The target is the UPF0201 protein DRN85_10725 from Methanosarcinales, or possibly one domain of it, and the binder is a 113-residue nanobody. Every structure and outcome below is a computational prediction, and none has been tested in the laboratory.

Target sequence: MRLKLRVSALVYPTESKELVRRAIETLFPDLHFRETMEERGLCRIIGEGDESNLRVFHRRLREERILAAVRTVFERARGNSSLEFMLNKQAATVGVISFPADAEREPLGTIEVTIEAEELERVIDWLAPPTTERKPAFEIEL

Starting nanobody: QVQLVESGGGLVQPGRSLRLSCAASGYTSDILLFAWYRQAPGKQRELVASILGDEPPHYADSVKGRFTISRDNGKNTVYLQMNSLKPEDTAVYYCNVELSNYWGQGTQVTVSS

The predicted pose of the binder on its target:
Amino acid sequence: MRLKLRVSALVYPTESKELVRRAIETLFPDLHFRETMEERGLCRIIGEGDESNLRVFHRRLREERILAAVRTVFERARGNSSLEFMLNKQAATVGVISFPADAEREPLGTIEVTIEAEELERVIDWLAPPTTERKPAFEIEL
Amino acid sequence: QVQLVESGGGLVQPGRSLRLSCAASGYTSDILLFAWYRQAPGKQRELVASILGDEPPHYADSVKGRFTISRDNGKNTVYLQMNSLKPEDTAVYYCNVELSNYWGQGTQVTVSS
Repeated sequence: MRLKLRVSALVYPTESKELVRRAIETLFPDLHFRETMEERGLCRIIGEGDESNLRVFHRRLREERILAAVRTVFERARGNSSLEFMLNKQAATVGVISFPADAEREPLGTIEVTIEAEELERVIDWLAPPTTERKPAFEIEL
Repeated sequence: QVQLVESGGGLVQPGRSLRLSCAASGYTSDILLFAWYRQAPGKQRELVASILGDEPPHYADSVKGRFTISRDNGKNTVYLQMNSLKPEDTAVYYCNVELSNYWGQGTQVTVSS
């Protein structure tokens, strides 16, 4: 296991828990899900997995031709051994990767992604390598 | 108080067309995500088509090229143009907005000889 993946979202009172889970699964299939209750009674669904659950996300980053922008997001969001970022919940439903600038601007919340790895730089290079003319400068395996 | 009212279903022969409509009311802000689902007897509800904002529409493989989702910019109304209908398209069709837990009554589509 080269990384630990956690993907979560709040489920607001107007939302279907099942549909929010399906939005997560569109980008991150085969996660092991559990639920918790947050303050004020909101449900949070939490999916856990590893690098195998990133296969669709990895492919979609290339298909949307957004690697350079995504690498910038990751480098600004990384710590020493963890990477945390947000995705637009509604966009995920249709398989679109969209990074909201601010969780507060998303009235129904976001999909929250946490990746923990001892070799985080390698994981970032695997997901979003540097680019030349819209192509990855290299591709690695994990 | 939000409401979703589907209409336009009916009984048609294979190869014919139907146009479904869904009126969403009770929303105070713009709706970004519209979707059509369908449910045949004994099956789970499945996504058929969706529109997110200005993004190109998305379709299930089984309907791609035959169905077209669209929306009315000035109204919270979404449509599903269903061409070249097949018996396998027989189902109750539901619209959904913003991943809502609310479902209307749906509209029955029956494709039969």

Numbering is sequential along each chain and follows no antibody scheme. In the starting design, the nanobody's L33 (CDR1), L52 and H58 (CDR2) and E98 (CDR3) meet a helical target patch formed by Q90, A91, T93 and V94. CDR3 residue L99 lies between that patch and the target's L19, while N101 follows the target's P13–S16 loop. From the framework, Y37 and W103 also touch L19, and the backbone of R45 hydrogen-bonds to the target's R22.

Each mutant edits the working design, meaning the best nanobody so far, and is compared with it.

## Mutant 1

S100->I and N101->H, both in CDR3, are together expected to hurt. S100 only grazes the target, whereas N101 hydrogen-bonds to the backbone of the target's P13, T14 and E15. The mutant has no reliable modelled pose. Bulkier side chains may fit this loop poorly, but the two edits cannot be judged separately.

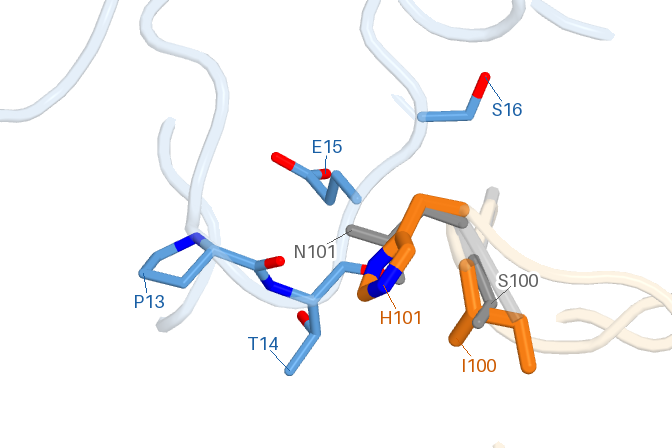
S100->I and N101->H beside target residues P13 to S16, with old side chains gray, new ones orange and the target's residues blue. Throughout, dashed lines are the polar contacts of just the one model drawn; only those that persist from model to model count as bonds in the text.

## Mutant 2

L33->K in CDR1 is predicted to be severely damaging. Leucine rests against the target's Q90 and T93, and with lysine the complex cannot be modelled with confidence. A charge is probably costly where a nonpolar side chain has been covering the helix.

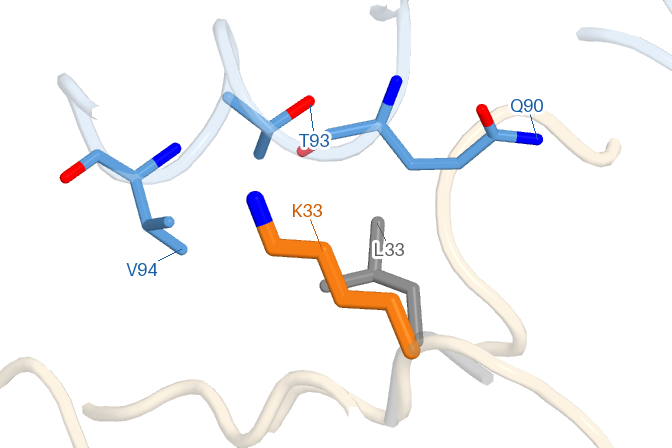
L33->K, laid onto the earlier design's pose, with target residues Q90, T93 and V94.

## Mutant 3

With L99->W in CDR3, predicted affinity decreases sharply. L99 fits among the target's L19, K89 and T93 and forms a backbone-to-backbone hydrogen bond with S16. Tryptophan yields no dependable pose, perhaps because its double ring is too large for that space.

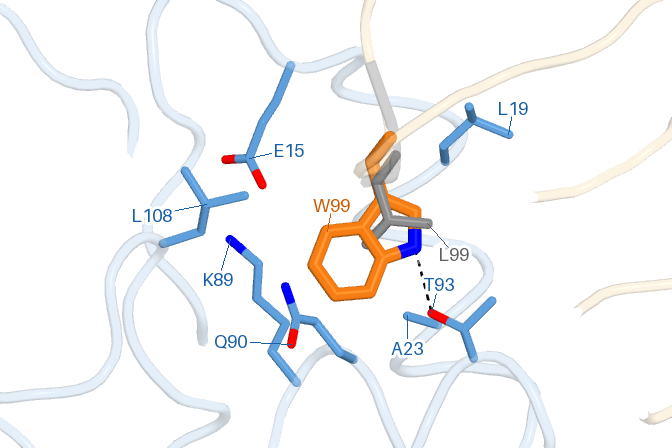
L99->W with nearby target residues, including L19, K89 and T93.

## Mutant 4

N101->P in CDR3 is expected to hurt badly. The hydrogen bonds from N101 to the target's P13–E15 backbone give way to an uncertain pose. Proline lacks both a backbone NH and a polar side chain, and its rigidity may also keep CDR3 from following the loop.

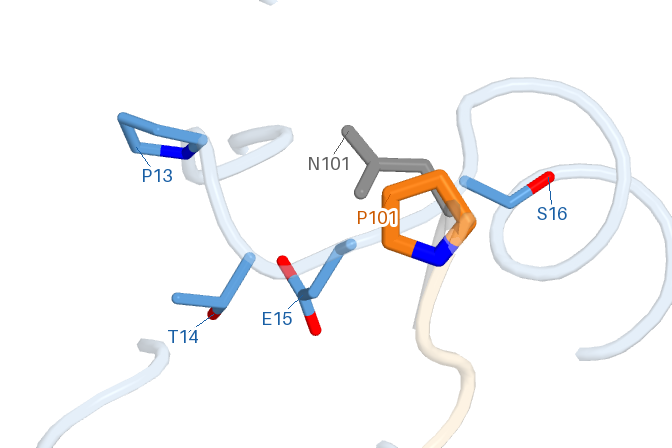
N101->P beside target residues P13, T14, E15 and S16.

## Mutant 5

Predicted affinity falls steeply with N96->R, at the base of CDR3. Asparagine merely brushes the target's L19, yet the arginine mutant cannot be placed reliably. So light a contact explains little, though a long, charged side chain may be hard to accommodate beside that leucine.

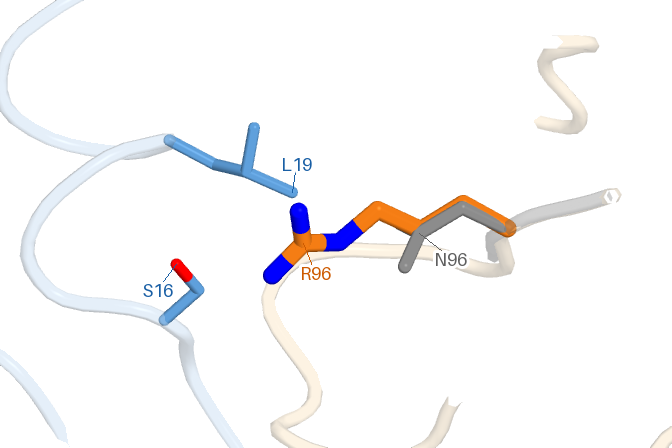
N96->R, laid onto the earlier design's pose, with target residues S16 and L19.

## Mutant 6

L52->M in CDR2, combined with L99->F in CDR3, is predicted to be highly damaging. L52 lies against the target's Q90, A91 and V94, and L99 against L19, K89 and T93. Both replacements are hydrophobic, but no credible pose emerges, suggesting that shape matters at one or both positions.

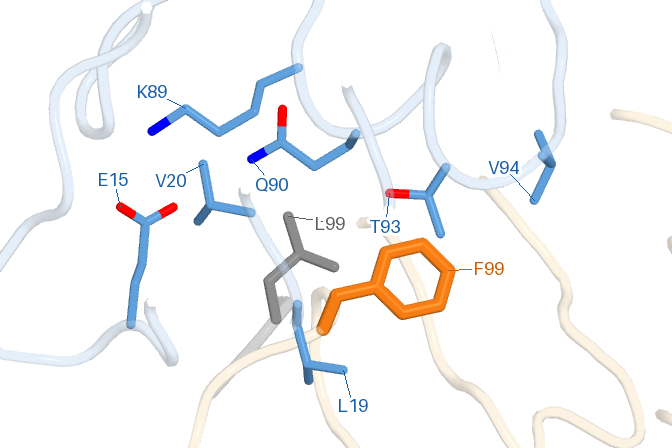
L99->F, laid onto the earlier design's pose, with target residues including L19, K89 and T93.

## Mutant 7

N96->D in CDR3 brings a large decrease in predicted affinity. The faint contact with the target's L19 is again replaced by an unresolved binding mode. Aspartate is about the size of asparagine, so this result and the arginine result together suggest that charge of either sign is unwelcome here.

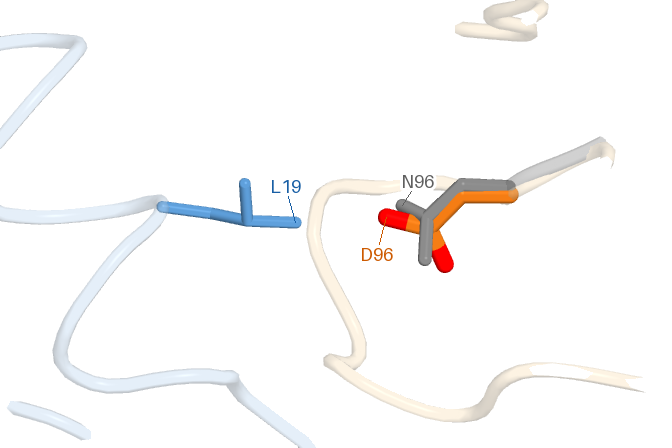
N96->D, laid onto the earlier design's pose, with target residue L19.

## Mutant 8

The CDR3 pair S100->G and N101->D is expected to hurt greatly, and leaves the pose uncertain. Aspartate cannot donate side-chain hydrogen bonds to the target backbone as N101 can, and it brings negative charge near the target's E15. Glycine may also loosen CDR3, so either edit could be responsible.

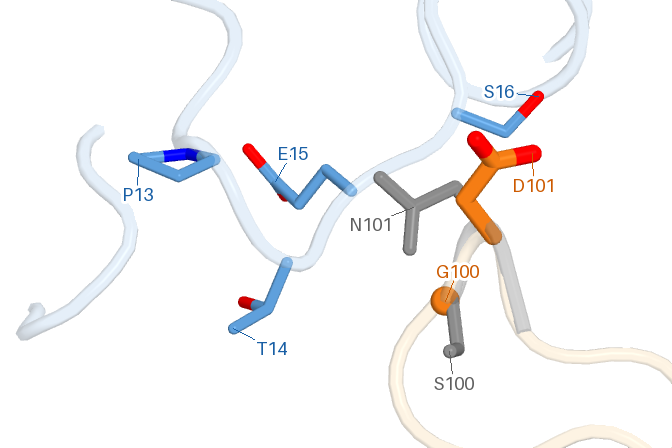
S100->G and N101->D beside target residues P13 to S16.

## Mutant 9

N101->Q in CDR3 is predicted to be tolerated, with essentially no change. Glutamine keeps the hydrogen bonds to the backbone of the target's P13 and T14 and still touches E15 and S16, though the bond to E15 is lost. A neutral amide of either length appears to suit this loop. The working design retains N101.

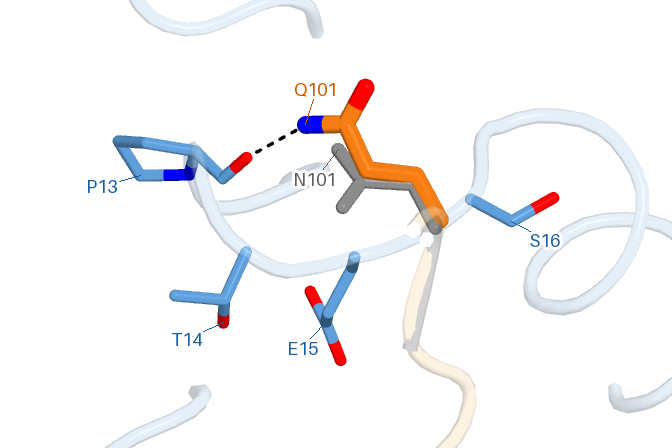
N101->Q beside target residues P13, T14, E15 and S16.

## Mutant 10

Pairing L33->G in CDR1 with N96->Q in CDR3 lowers predicted affinity drastically, and no trustworthy pose is found. Glycine removes the side chain covering the target's Q90 and T93, while glutamine lengthens the one near L19. Their separate effects cannot be read from this mutant.

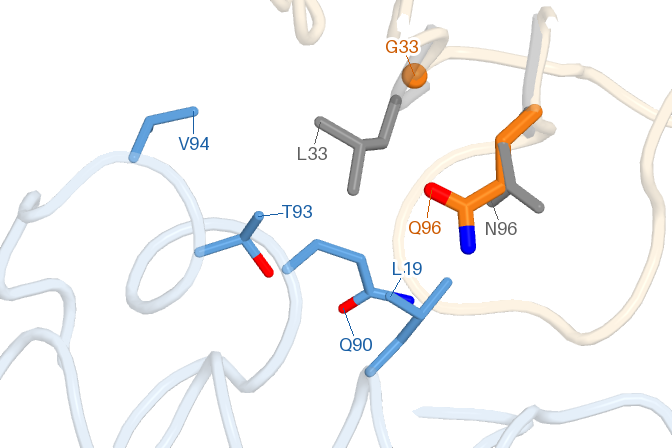
L33->G and N96->Q, laid onto the earlier design's pose, with target residues L19, Q90, T93 and V94.

## Mutant 11

L33->F in CDR1 is predicted to be advantageous. Phenylalanine meets the same target residues as leucine, Q90 and T93, so the gain involves no new partner. Its broad, flat ring may cover this helical surface more fully. F33 enters the working design.

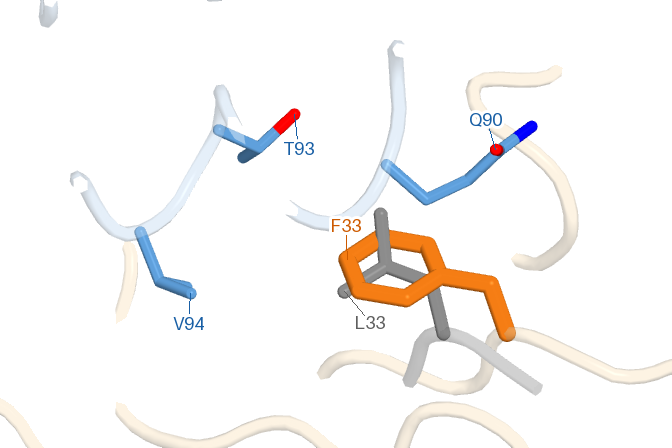
L33->F with target residues Q90, T93 and V94.

## Mutant 12

Predicted affinity increases with E55->G in CDR2 plus E98->N in CDR3. Position 55 has no persistent target contact before or after. Position 98 gives up its hydrogen bond to the target's Q90 and instead touches L108, in a loop. Removing negative charge or relaxing CDR2 might help, but neither edit is tested alone. Both join F33 in the working design.

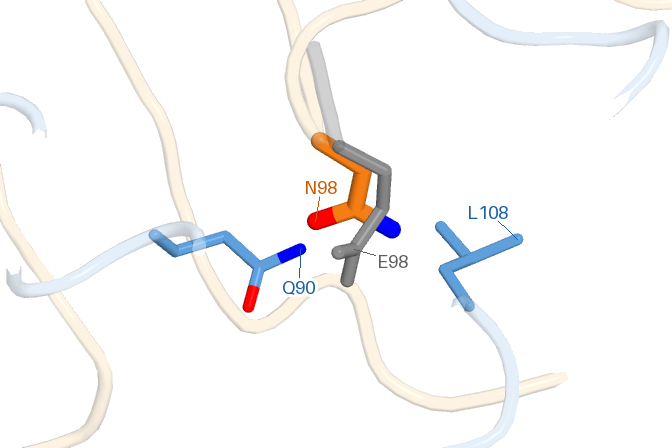
E98->N with target residues Q90 and L108.

## Mutant 13

F33->G in CDR1 is predicted to be very damaging. With the ring gone from the target's Q90 and T93, the nanobody has no well-defined pose. Glycine is the only edit this time, which supports the inference that this patch needs a substantial side chain over it.

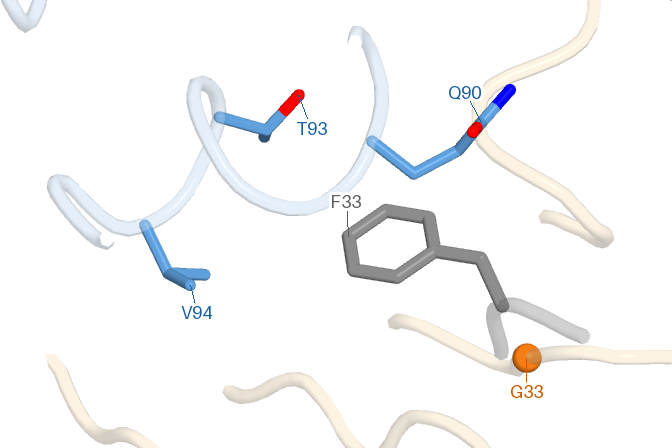
F33->G, laid onto the earlier design's pose, with target residues Q90, T93 and V94.

## Mutant 14

Together, L52->P in CDR2 and Y102->F in CDR3 are expected to hurt severely. L52 touches the target's Q90 and A91 in the working design, whereas proline makes no lasting contact. Neither residue at position 102 consistently reaches the target. The lost leucine contact is the likelier cause, although the pairing leaves that unproven.

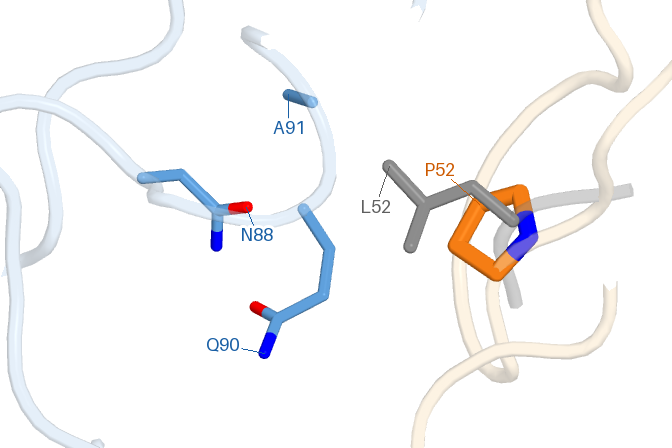
L52->P with target residues N88, Q90 and A91.

## Mutant 15

A large drop in predicted affinity follows F33->V in CDR1 and L52->K in CDR2. Both original side chains lean on the target's Q90, with F33 also reaching T93 and L52 reaching A91. The mutant cannot be positioned with confidence. Valine may be too short, lysine too polar, or both.

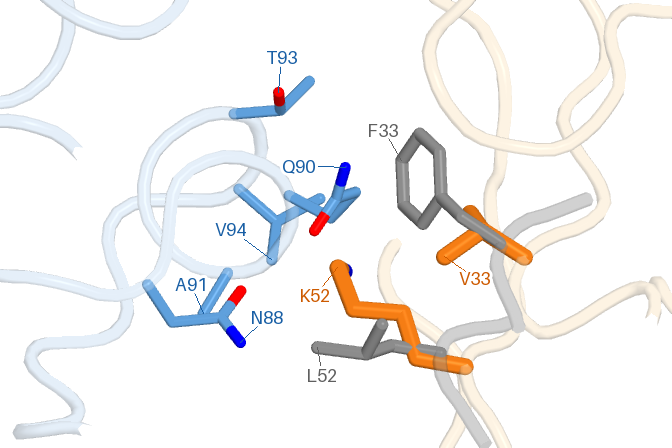
F33->V and L52->K, laid onto the earlier design's pose, with target residues including Q90, A91 and T93.

## Mutant 16

F33->L, which restores the starting CDR1 residue, is expected to hurt. Leucine still touches the target's Q90 and T93, and the nanobody's L99 gains a contact with the target's V20. The contacts alone do not explain the loss, but the preference for phenylalanine now holds in two backgrounds, so F33 stays.

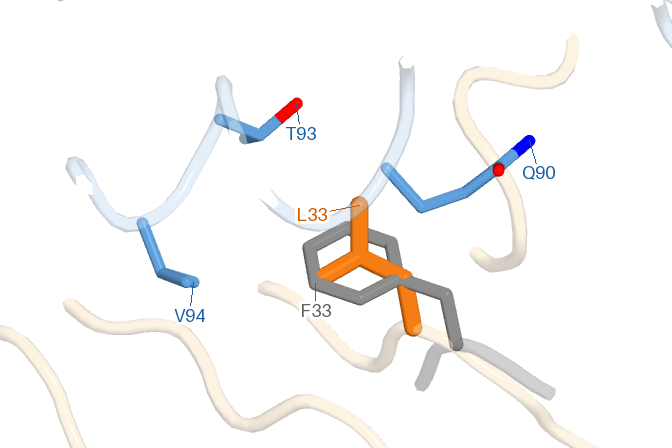
F33->L with target residues Q90, T93 and V94.

## Mutant 17

On its own, L99->F in CDR3 decreases predicted affinity markedly. Phenylalanine preserves leucine's backbone bond to the target's S16 and its contacts with L19 and K89, and also reaches E15, V20, A23, Q90 and T93. Touching more residues brings no benefit here. As with tryptophan, the ring may be crowding a space that suits leucine.

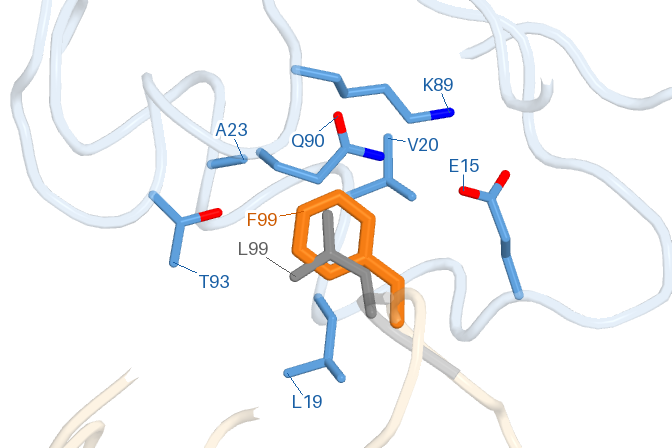
L99->F among target residues E15, L19, V20, A23, K89, Q90 and T93.

## The final design and the target's preferences

The best design overall is mutant 12, which carries L33->F, E55->G and E98->N. Its predicted affinity is far higher than that of the starting nanobody, and its interface is modelled with confidence.

Final nanobody: QVQLVESGGGLVQPGRSLRLSCAASGYTSDILFFAWYRQAPGKQRELVASILGDGPPHYADSVKGRFTISRDNGKNTVYLQMNSLKPEDTAVYYCNVNLSNYWGQGTQVTVSS

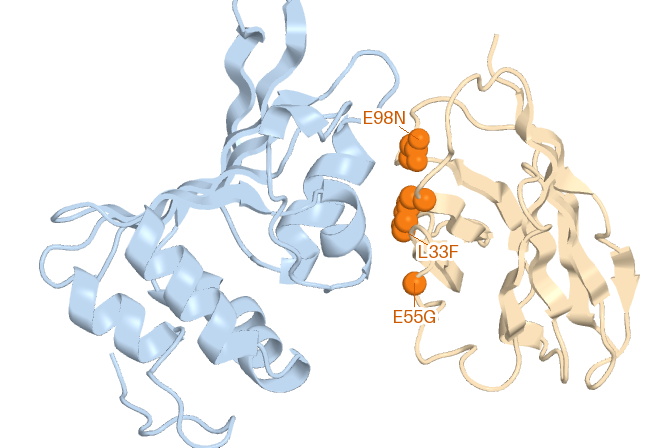
The whole final complex, with the target pale blue, the binder pale orange and side chains that differ from the start as orange spheres.

Over the target's Q90–V94 helical patch, the predictions favor a large nonpolar residue at binder position 33, with phenylalanine ahead of leucine and both far ahead of lysine or glycine. They also support keeping L52 beside it, although its replacements are tested only in pairs. Between the target's L19 and K89, they favor leucine at binder position 99 over phenylalanine or tryptophan.

Along the target's P13–S16 loop, the predictions favor a neutral amide, asparagine or glutamine, at binder position 101 to hydrogen-bond with the backbone. The nanobody's S100 also bonds to the target's T14 backbone in the final model. G55 and N98 are favored as a pair, while the binder's Y37, R45, H58 and W103 contribute contacts that no edit probes.

The predictions argue against charge at binder positions 33 and 96, glycine at 33, aromatic bulk at 99 and proline at 101.